Engineer: The surface this nanobody covers is mostly loops, with a short strand, bits of helix and the C-terminal tail. It belongs to a LytTr DNA-binding domain-containing protein from Bacteroidota.

Target sequence: MTHIRLPGYESPVLINSILWMEGEANYTRIHHVDGCVSLVTKPLNYFTSFAGLVRVHRSAIVNSVYVHRLAYTKGRWGWVYLVNGKVVAVSRTYLPLLISLFPHGPIEEAM

Starting nanobody: QVQLVETGGGLVQAGGSLRLSCATSGFTIKYGRNGWYRQAPGKERELVASISSDGSINYADSVKGRFTISRDNAKNTISLEMNSLKPDDTAVYYCNIRFGNYRTGNNWGQGTQVTVSS

Backbone model:
């Protein structure tokens, strides 16, 4: 799936236009790569079914395309550094998944 | 789910010129390392030219002085101006955008054929 239809928006949102998302109660704030912010009356959990969008915290989803680096301490604390300089905390619950998605290998070779 | 589309390839005589263009949608190229790669039959894919996010440009030695890479962040396009083409430049040319250091941030187009006849 390359796009998401959102309530209150006529045009579908391309998934890779999304940098990261933060949840607050009944709504989600979508931070776009162009700096725009969209407010959607869906809880954060609504977005966990879309490929490439990865839950990293109770209140945060990141787009895996834009993860520059994962940093963490032994078994407890983590941080995702996004390509625009934003740092998003990774909670203990989600850290094992993030480690599996972003292994120690740095640059992937060409096709 | 191809987000990068190359255009501008074709057949050209040696000494000629071509301009390749890479259109992107759903990505912003601003934060990426943007590049052109090529692969000739029986050879490995090689870097031709790249622009890092800070604007630093790098060229393969074989194309320096003949090829020019550019990007337009407002139009989300990456271009490769190819002059003084040689038969050895014959290859499929691929657009690439790389965000960060993980596989999930490495994005390739499907390629466009460039053929330089002698």
């Amino acid at each position: 799936m390359t796009h998401i239809r959102l309530p209150g928006y006529e045009s579908p949102v391309l998934i890779n236009s999304i940098l990261w998302m933060e949840g607050e109660a009944n709504y989600t704030r979508i931070h776009h790569v162009d700096g725009c912010v969209s407010l959607v009356t869906k809880p954060l959990n609504y977005f966990t079914s879309f490929a490439g969008l990865v839950r990293v915290h109770r209140s945060a989803i990141v787009n895996s395309v834009y993860v520059h680096r994962l940093a963490y301490t032994k078994g407890r604390w983590g941080w995702v550094y996004l390509v625009n300089g934003k740092v998003v905390a990774v909670s203990r619950t989600y850290l094992p998944l993030l480690i599996s998605l972003f292994p120690h290998g740095p640059i992937e070779e060409a096709m | 789910q191809v987000q990068l589309v190359e255009t501008g390839g074709g057949l050209v005589q040696a000494g000629g010129s071509l301009r390749l263009s890479c259109a992107t949608s759903g990505f912003t190229i601003k934060y990426g390392r943007n590049g052109w790669y090529r692969q000739a039959p029986g050879k490995e894919r090689e870097l031709v030219a790249s622009i890092s996010s800070d604007g630093s440009i790098n060229y393969a030695d074989s194309v320096k002085g003949r090829f020019t890479i550019s990007r337009d962040n407002a139009k989300n396009t990456i271009s490769l101006e190819m002059n003084s083409l040689k038969p050895d430049d014959t290859a499929v040319y691929y657009c690439n955008i790389r965000f960060g250091n993980y596989r999930t941030g490495n994005n390739w187009g499907q390629g466009t054929q460039v053929t330089v006849s002698s």

Analyst: All structures and binding outcomes here are computational estimates, and none has been measured. Numbering is sequential along each chain, with no antibody scheme. Each mutant is compared with the template, the best design so far.

Engineer: If we introduce T104R in CDR3, what happens to binding?

Analyst: Predicted binding falls sharply. The binder's Thr104 rests against target Ser64 and hydrogen-bonds to its backbone. With arginine, no reliable complex emerges, suggesting that a long, charged side chain cannot replace that compact polar fit.

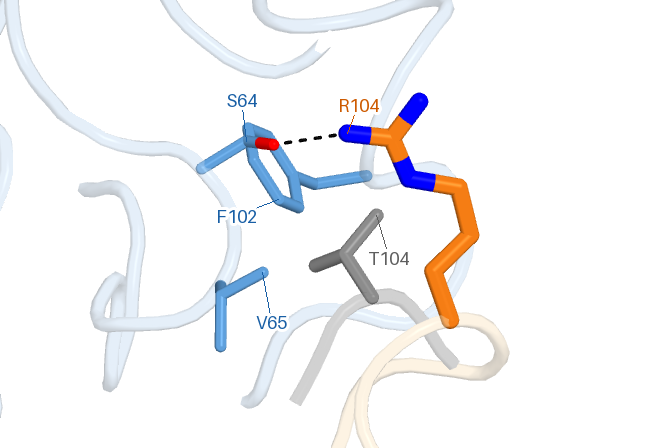
T104R beside target Ser64, Val65 and Phe102, with the old side chain gray, the new one orange and target residues blue. These views use one predicted model apiece and draw its polar contacts as dashes; only those that persist from model to model count as bonds in the text.

Engineer: N101R, also in CDR3: good idea or bad idea?

Analyst: Good idea, as modelled affinity rises. Asn101 lies against target Pro106 and Ile107, sharing a backbone hydrogen bond with the latter. Arginine still touches Ile107 and reaches target Arg69. Packing by its long chain may outweigh the repulsion between those positive charges. N101R joins the template.

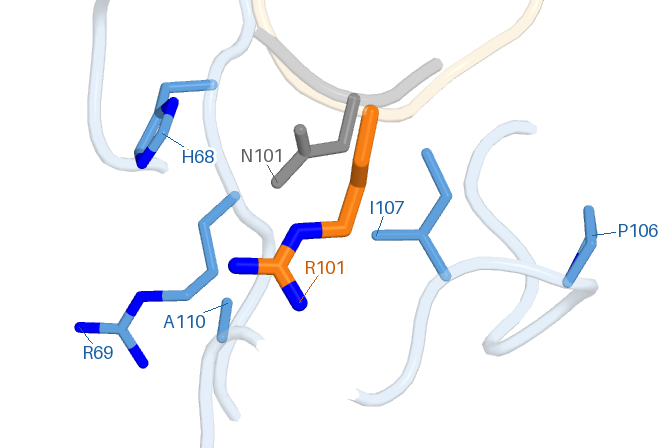
N101R with target Arg69, Pro106 and Ile107.

Engineer: Would you label F99N a gain, a loss or neutral?

Analyst: A large predicted loss. Phe99 in CDR3 covers target Val65, Tyr66 and Val83, a hydrophobic patch. The mutant has no dependable docking arrangement, probably because a small amide cannot cover that surface.

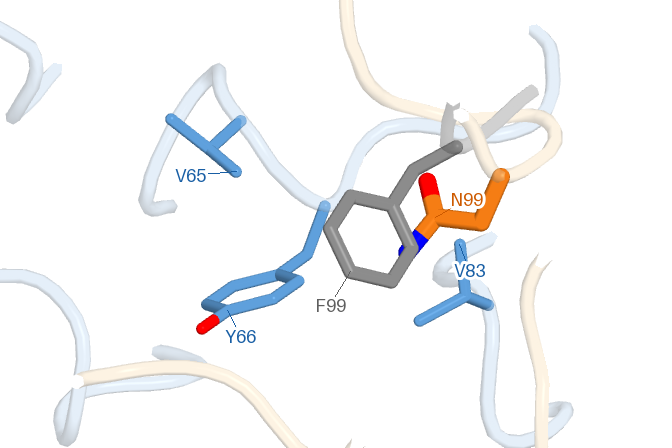
F99N laid onto the earlier design's pose, with target Val65, Tyr66 and Val83.

Engineer: What happens with G26D in CDR1?

Analyst: Computed binding stays about the same. Gly26 uses its backbone to hydrogen-bond with target Ser17 and Tyr66, whereas aspartate only grazes Leu14, Asn16 and Ser17. A new contact between binder Tyr31 and target Val33 may compensate. The template keeps glycine.

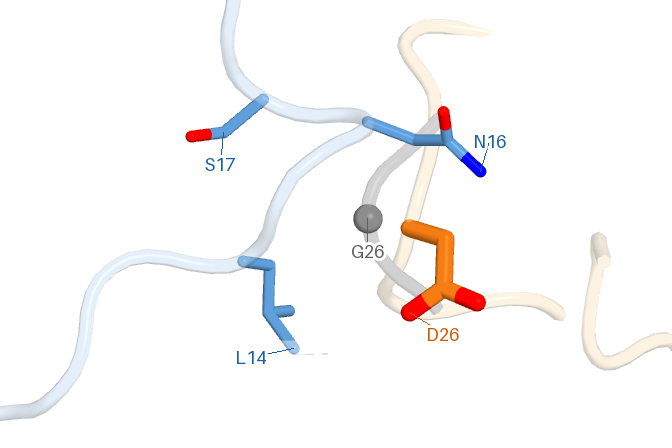
G26D with target Leu14, Asn16 and Ser17.

Engineer: Is R98L in CDR3 a good idea?

Analyst: A bad one in the prediction, where binding drops steeply. Arg98 only brushes target Ile107, yet leucine leaves the complex without a trustworthy pose. So light a contact doesn't explain the result.

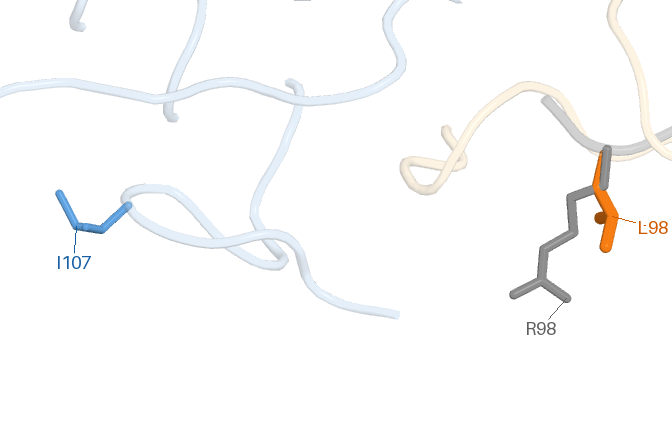
R98L beside target Ile107.

Engineer: And R98P: gain, loss or neutral?

Analyst: A large computed loss. Proline replaces the same light touch on Ile107, and no convincing complex forms. It restricts the backbone, but since leucine also fares badly, the likelier shared cause is losing arginine, perhaps its charge or its support of the loop.

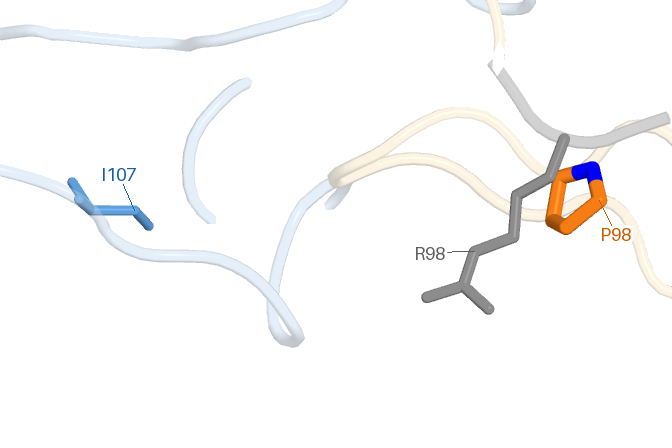
R98P beside target Ile107.

Engineer: Suppose we introduce S53T in CDR2. How does binding respond?

Analyst: It is predicted to increase. Neither serine nor threonine makes lasting contact with the target here. Elsewhere, the binder's framework Gln3 gains packing against target Thr2 and a hydrogen bond to Asn16. The effect seems indirect, and the contacts don't show how it arises. S53T is carried forward.

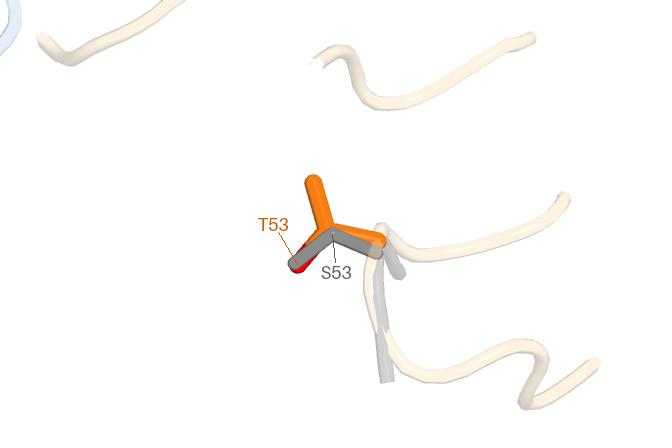
S53T, with no target residue close enough to draw.

Engineer: Y102H in CDR3: good idea or bad?

Analyst: Bad, with expected binding much weaker. The binder's Tyr102 nestles against target Val67, His68, Arg69 and Phe102, and hydrogen-bonds to the Leu70 backbone. Histidine yields no reliable pose. Its smaller, more polar ring probably cannot span that site.

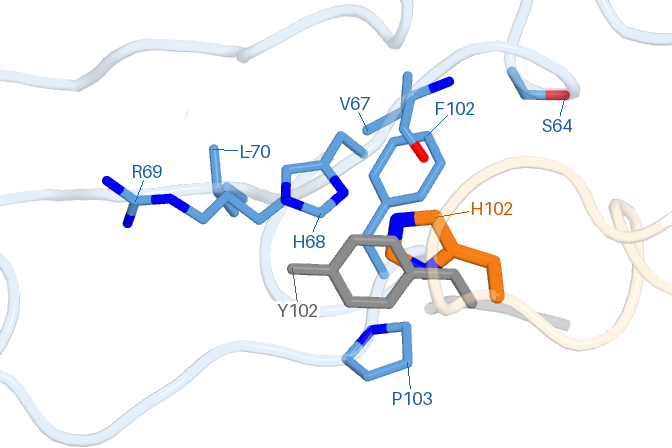
Y102H with target Val67, His68, Arg69, Leu70 and Phe102.

Engineer: How would you label F99I?

Analyst: A large modelled loss. In this template, Phe99 lies on target Val65 and Tyr66, and isoleucine gives no credible complex. Hydrophobicity alone seems insufficient: a branched chain lacks the ring's broad, flat face.

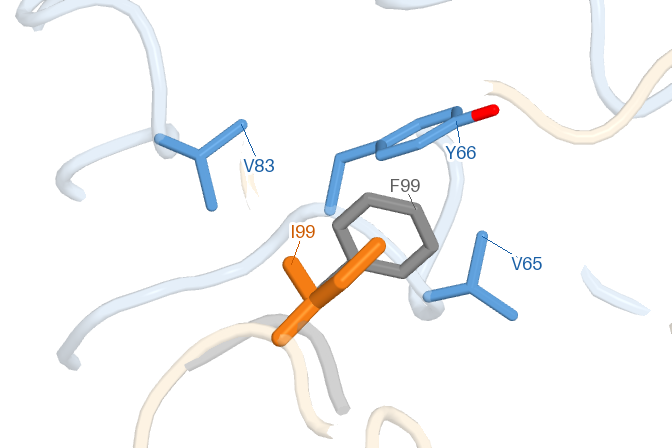
F99I with target Val65, Tyr66 and Val83.

Engineer: What does T28L in CDR1 do to binding?

Analyst: Predicted binding increases. Thr28 touches target Val33, while leucine reaches both Val33 and Asp34. The longer nonpolar side chain plausibly buries more of this loop. Binder Arg101 also regains contact with target Arg69. T28L enters the template.

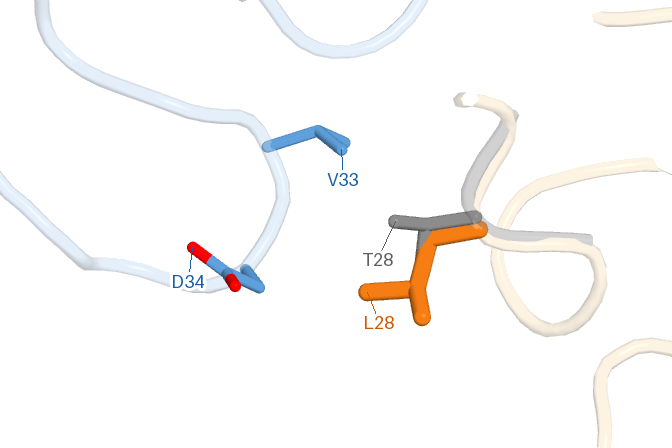
T28L with target Val33 and Asp34.

Engineer: Is Y102R a good idea or a bad one?

Analyst: Bad, since computed binding drops heavily. Tyrosine's packing from target Val67 to Arg69 and on Phe102, along with its bond to Leu70, gives way to an uncertain pose. Arginine has length, but apparently cannot substitute for the aromatic ring.

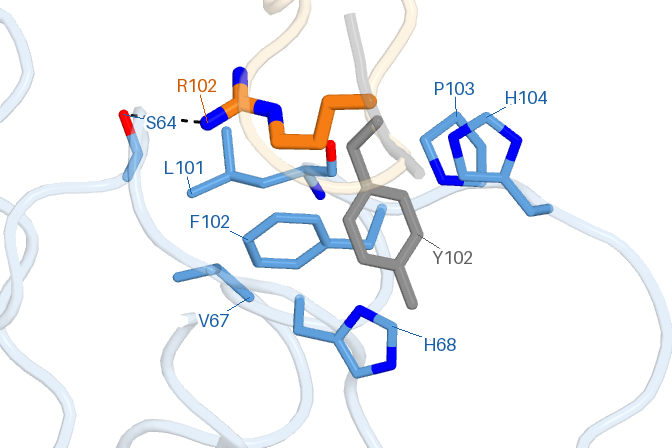
Y102R with target Val67, His68 and Phe102.

Engineer: Now that the template carries Leu28, is F99I a gain, a loss or neutral?

Analyst: Again a large predicted loss. Phe99 still sits on target Val65 and Tyr66, and the isoleucine mutant still finds no dependable pose. The CDR1 mutation doesn't make up for the ring.

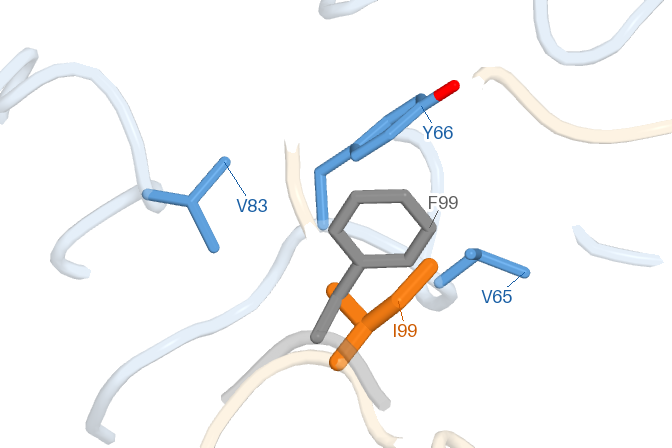
F99I in the Leu28 template, with target Val65, Tyr66 and Val83.

Engineer: If we introduce G100L in CDR3, what happens?

Analyst: Modelled binding decreases sharply. Gly100 skims target Val67, His68 and Val83, and with leucine the complex is no longer well defined. A bulky, wholly nonpolar side chain may fit poorly so near the target's main chain.

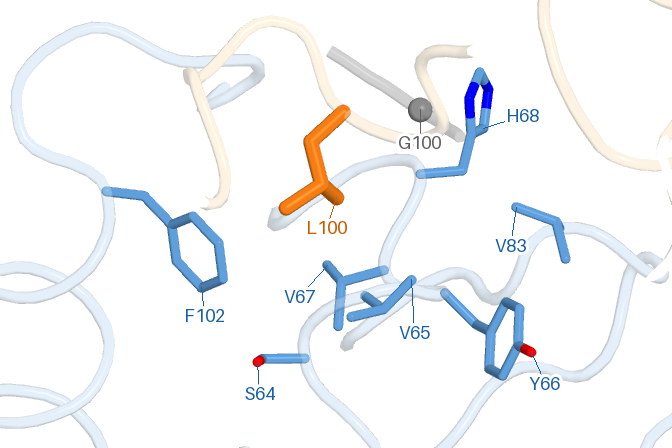
G100L with target Ser64, Val67, His68 and Val83.

Engineer: R101D: good idea or bad?

Analyst: Bad, in that predicted binding drops. Arg101 leans on target Arg69, while aspartate touches Pro106 instead, and binder Phe99 picks up target Val83. Opposite charges might seem attractive, but no salt bridge to Arg69 appears. Since arginine outperforms both asparagine and aspartate, reach may matter more here than charge pairing.

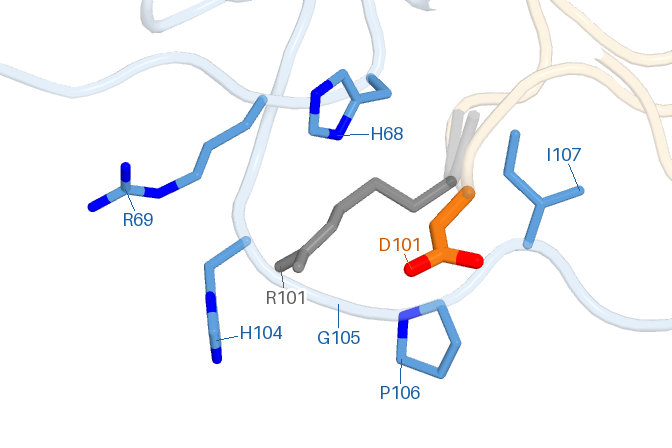
R101D with target Arg69, Pro106 and Ile107.

Engineer: What label does Y102N get?

Analyst: A large expected loss. Asparagine replaces the ring that rests on target Val67, His68, Arg69 and Phe102, and no reliable pose remains. It can hydrogen-bond, but is probably too short to reach Leu70 and too small to fill the site.

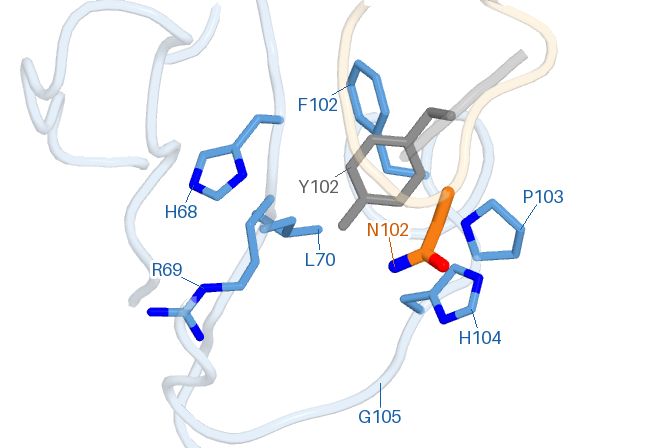
Y102N with target His68, Arg69, Leu70 and Phe102.

Engineer: What happens to binding with G100N?

Analyst: It increases in the prediction. Where glycine only skims the surface, asparagine hydrogen-bonds to the backbone of target Ser64 and Val67. Binder Arg98 also gains a salt bridge with target Glu109, although Arg101 leaves Arg69 and Tyr102 leaves Val67 and His68. Given leucine's result, this spot appears to accept a side chain that satisfies backbone polar groups. G100N joins the template.

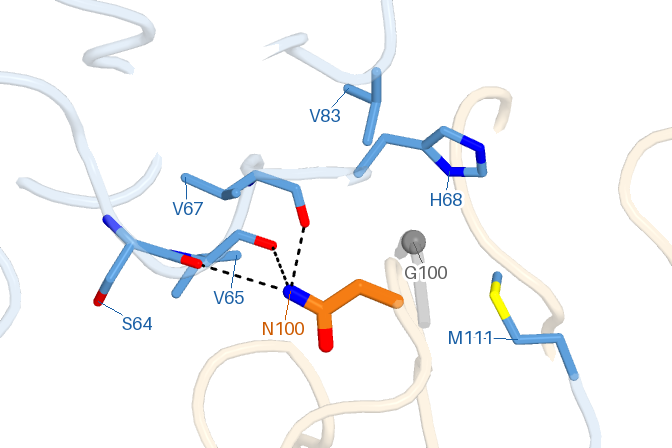
G100N with target Ser64, Val67, His68 and Val83.

Engineer: Is G105D in CDR3 a good idea?

Analyst: No, modelled binding falls steeply. The binder's Gly105 lightly touches target Ser64 and Val65, and aspartate leaves no convincing complex. There may be little room for a charged side chain, or the loop may need glycine's flexibility.

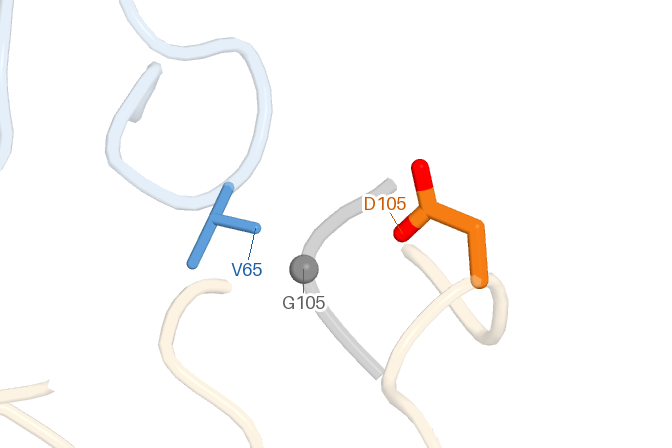
G105D laid onto the earlier design's pose, beside target Val65.

Engineer: Which design comes out best overall?

Analyst: The one carrying T28L, S53T, G100N and N101R. It is predicted to bind far better than the start, with a confidently modelled interface.

Final nanobody: QVQLVETGGGLVQAGGSLRLSCATSGFLIKYGRNGWYRQAPGKERELVASISTDGSINYADSVKGRFTISRDNAKNTISLEMNSLKPDDTAVYYCNIRFNRYRTGNNWGQGTQVTVSS

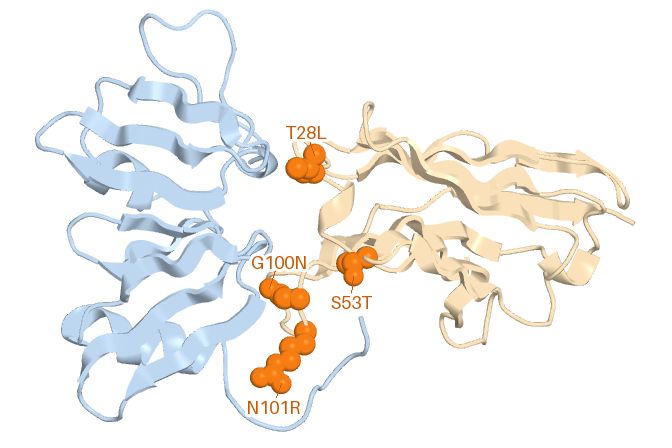
The whole final complex, with the target pale blue, the binder pale orange and the side chains that differ from the start as orange spheres.

Engineer: So what does this target want from a binder?

Analyst: The predictions favor a CDR3 that combines aromatic packing with hydrogen bonds to the target's backbone. Binder Phe99 covers target Val65 and Tyr66, while binder Tyr102 ends up against target Phe102 and Pro103. Compact polar side chains suit the exposed main chain, with Asn100 bonding to Ser64 and Val67, and Thr104 to Ser64. Along the target's tail, long arginines are favored: Arg98 pairs with Glu109, and Arg101 lies on Ile107 and bonds to the backbone of target Gly105.

Outside CDR3, the models prefer nonpolar Leu28 against target Val33 and Asp34, and Thr53 for reasons that remain unclear. They argue against trading either CDR3 aromatic for a smaller or non-aromatic residue, removing Arg98, putting leucine at 100, or adding charge at 104 or 105. They also disfavor aspartate at 101, despite the positive charge nearby.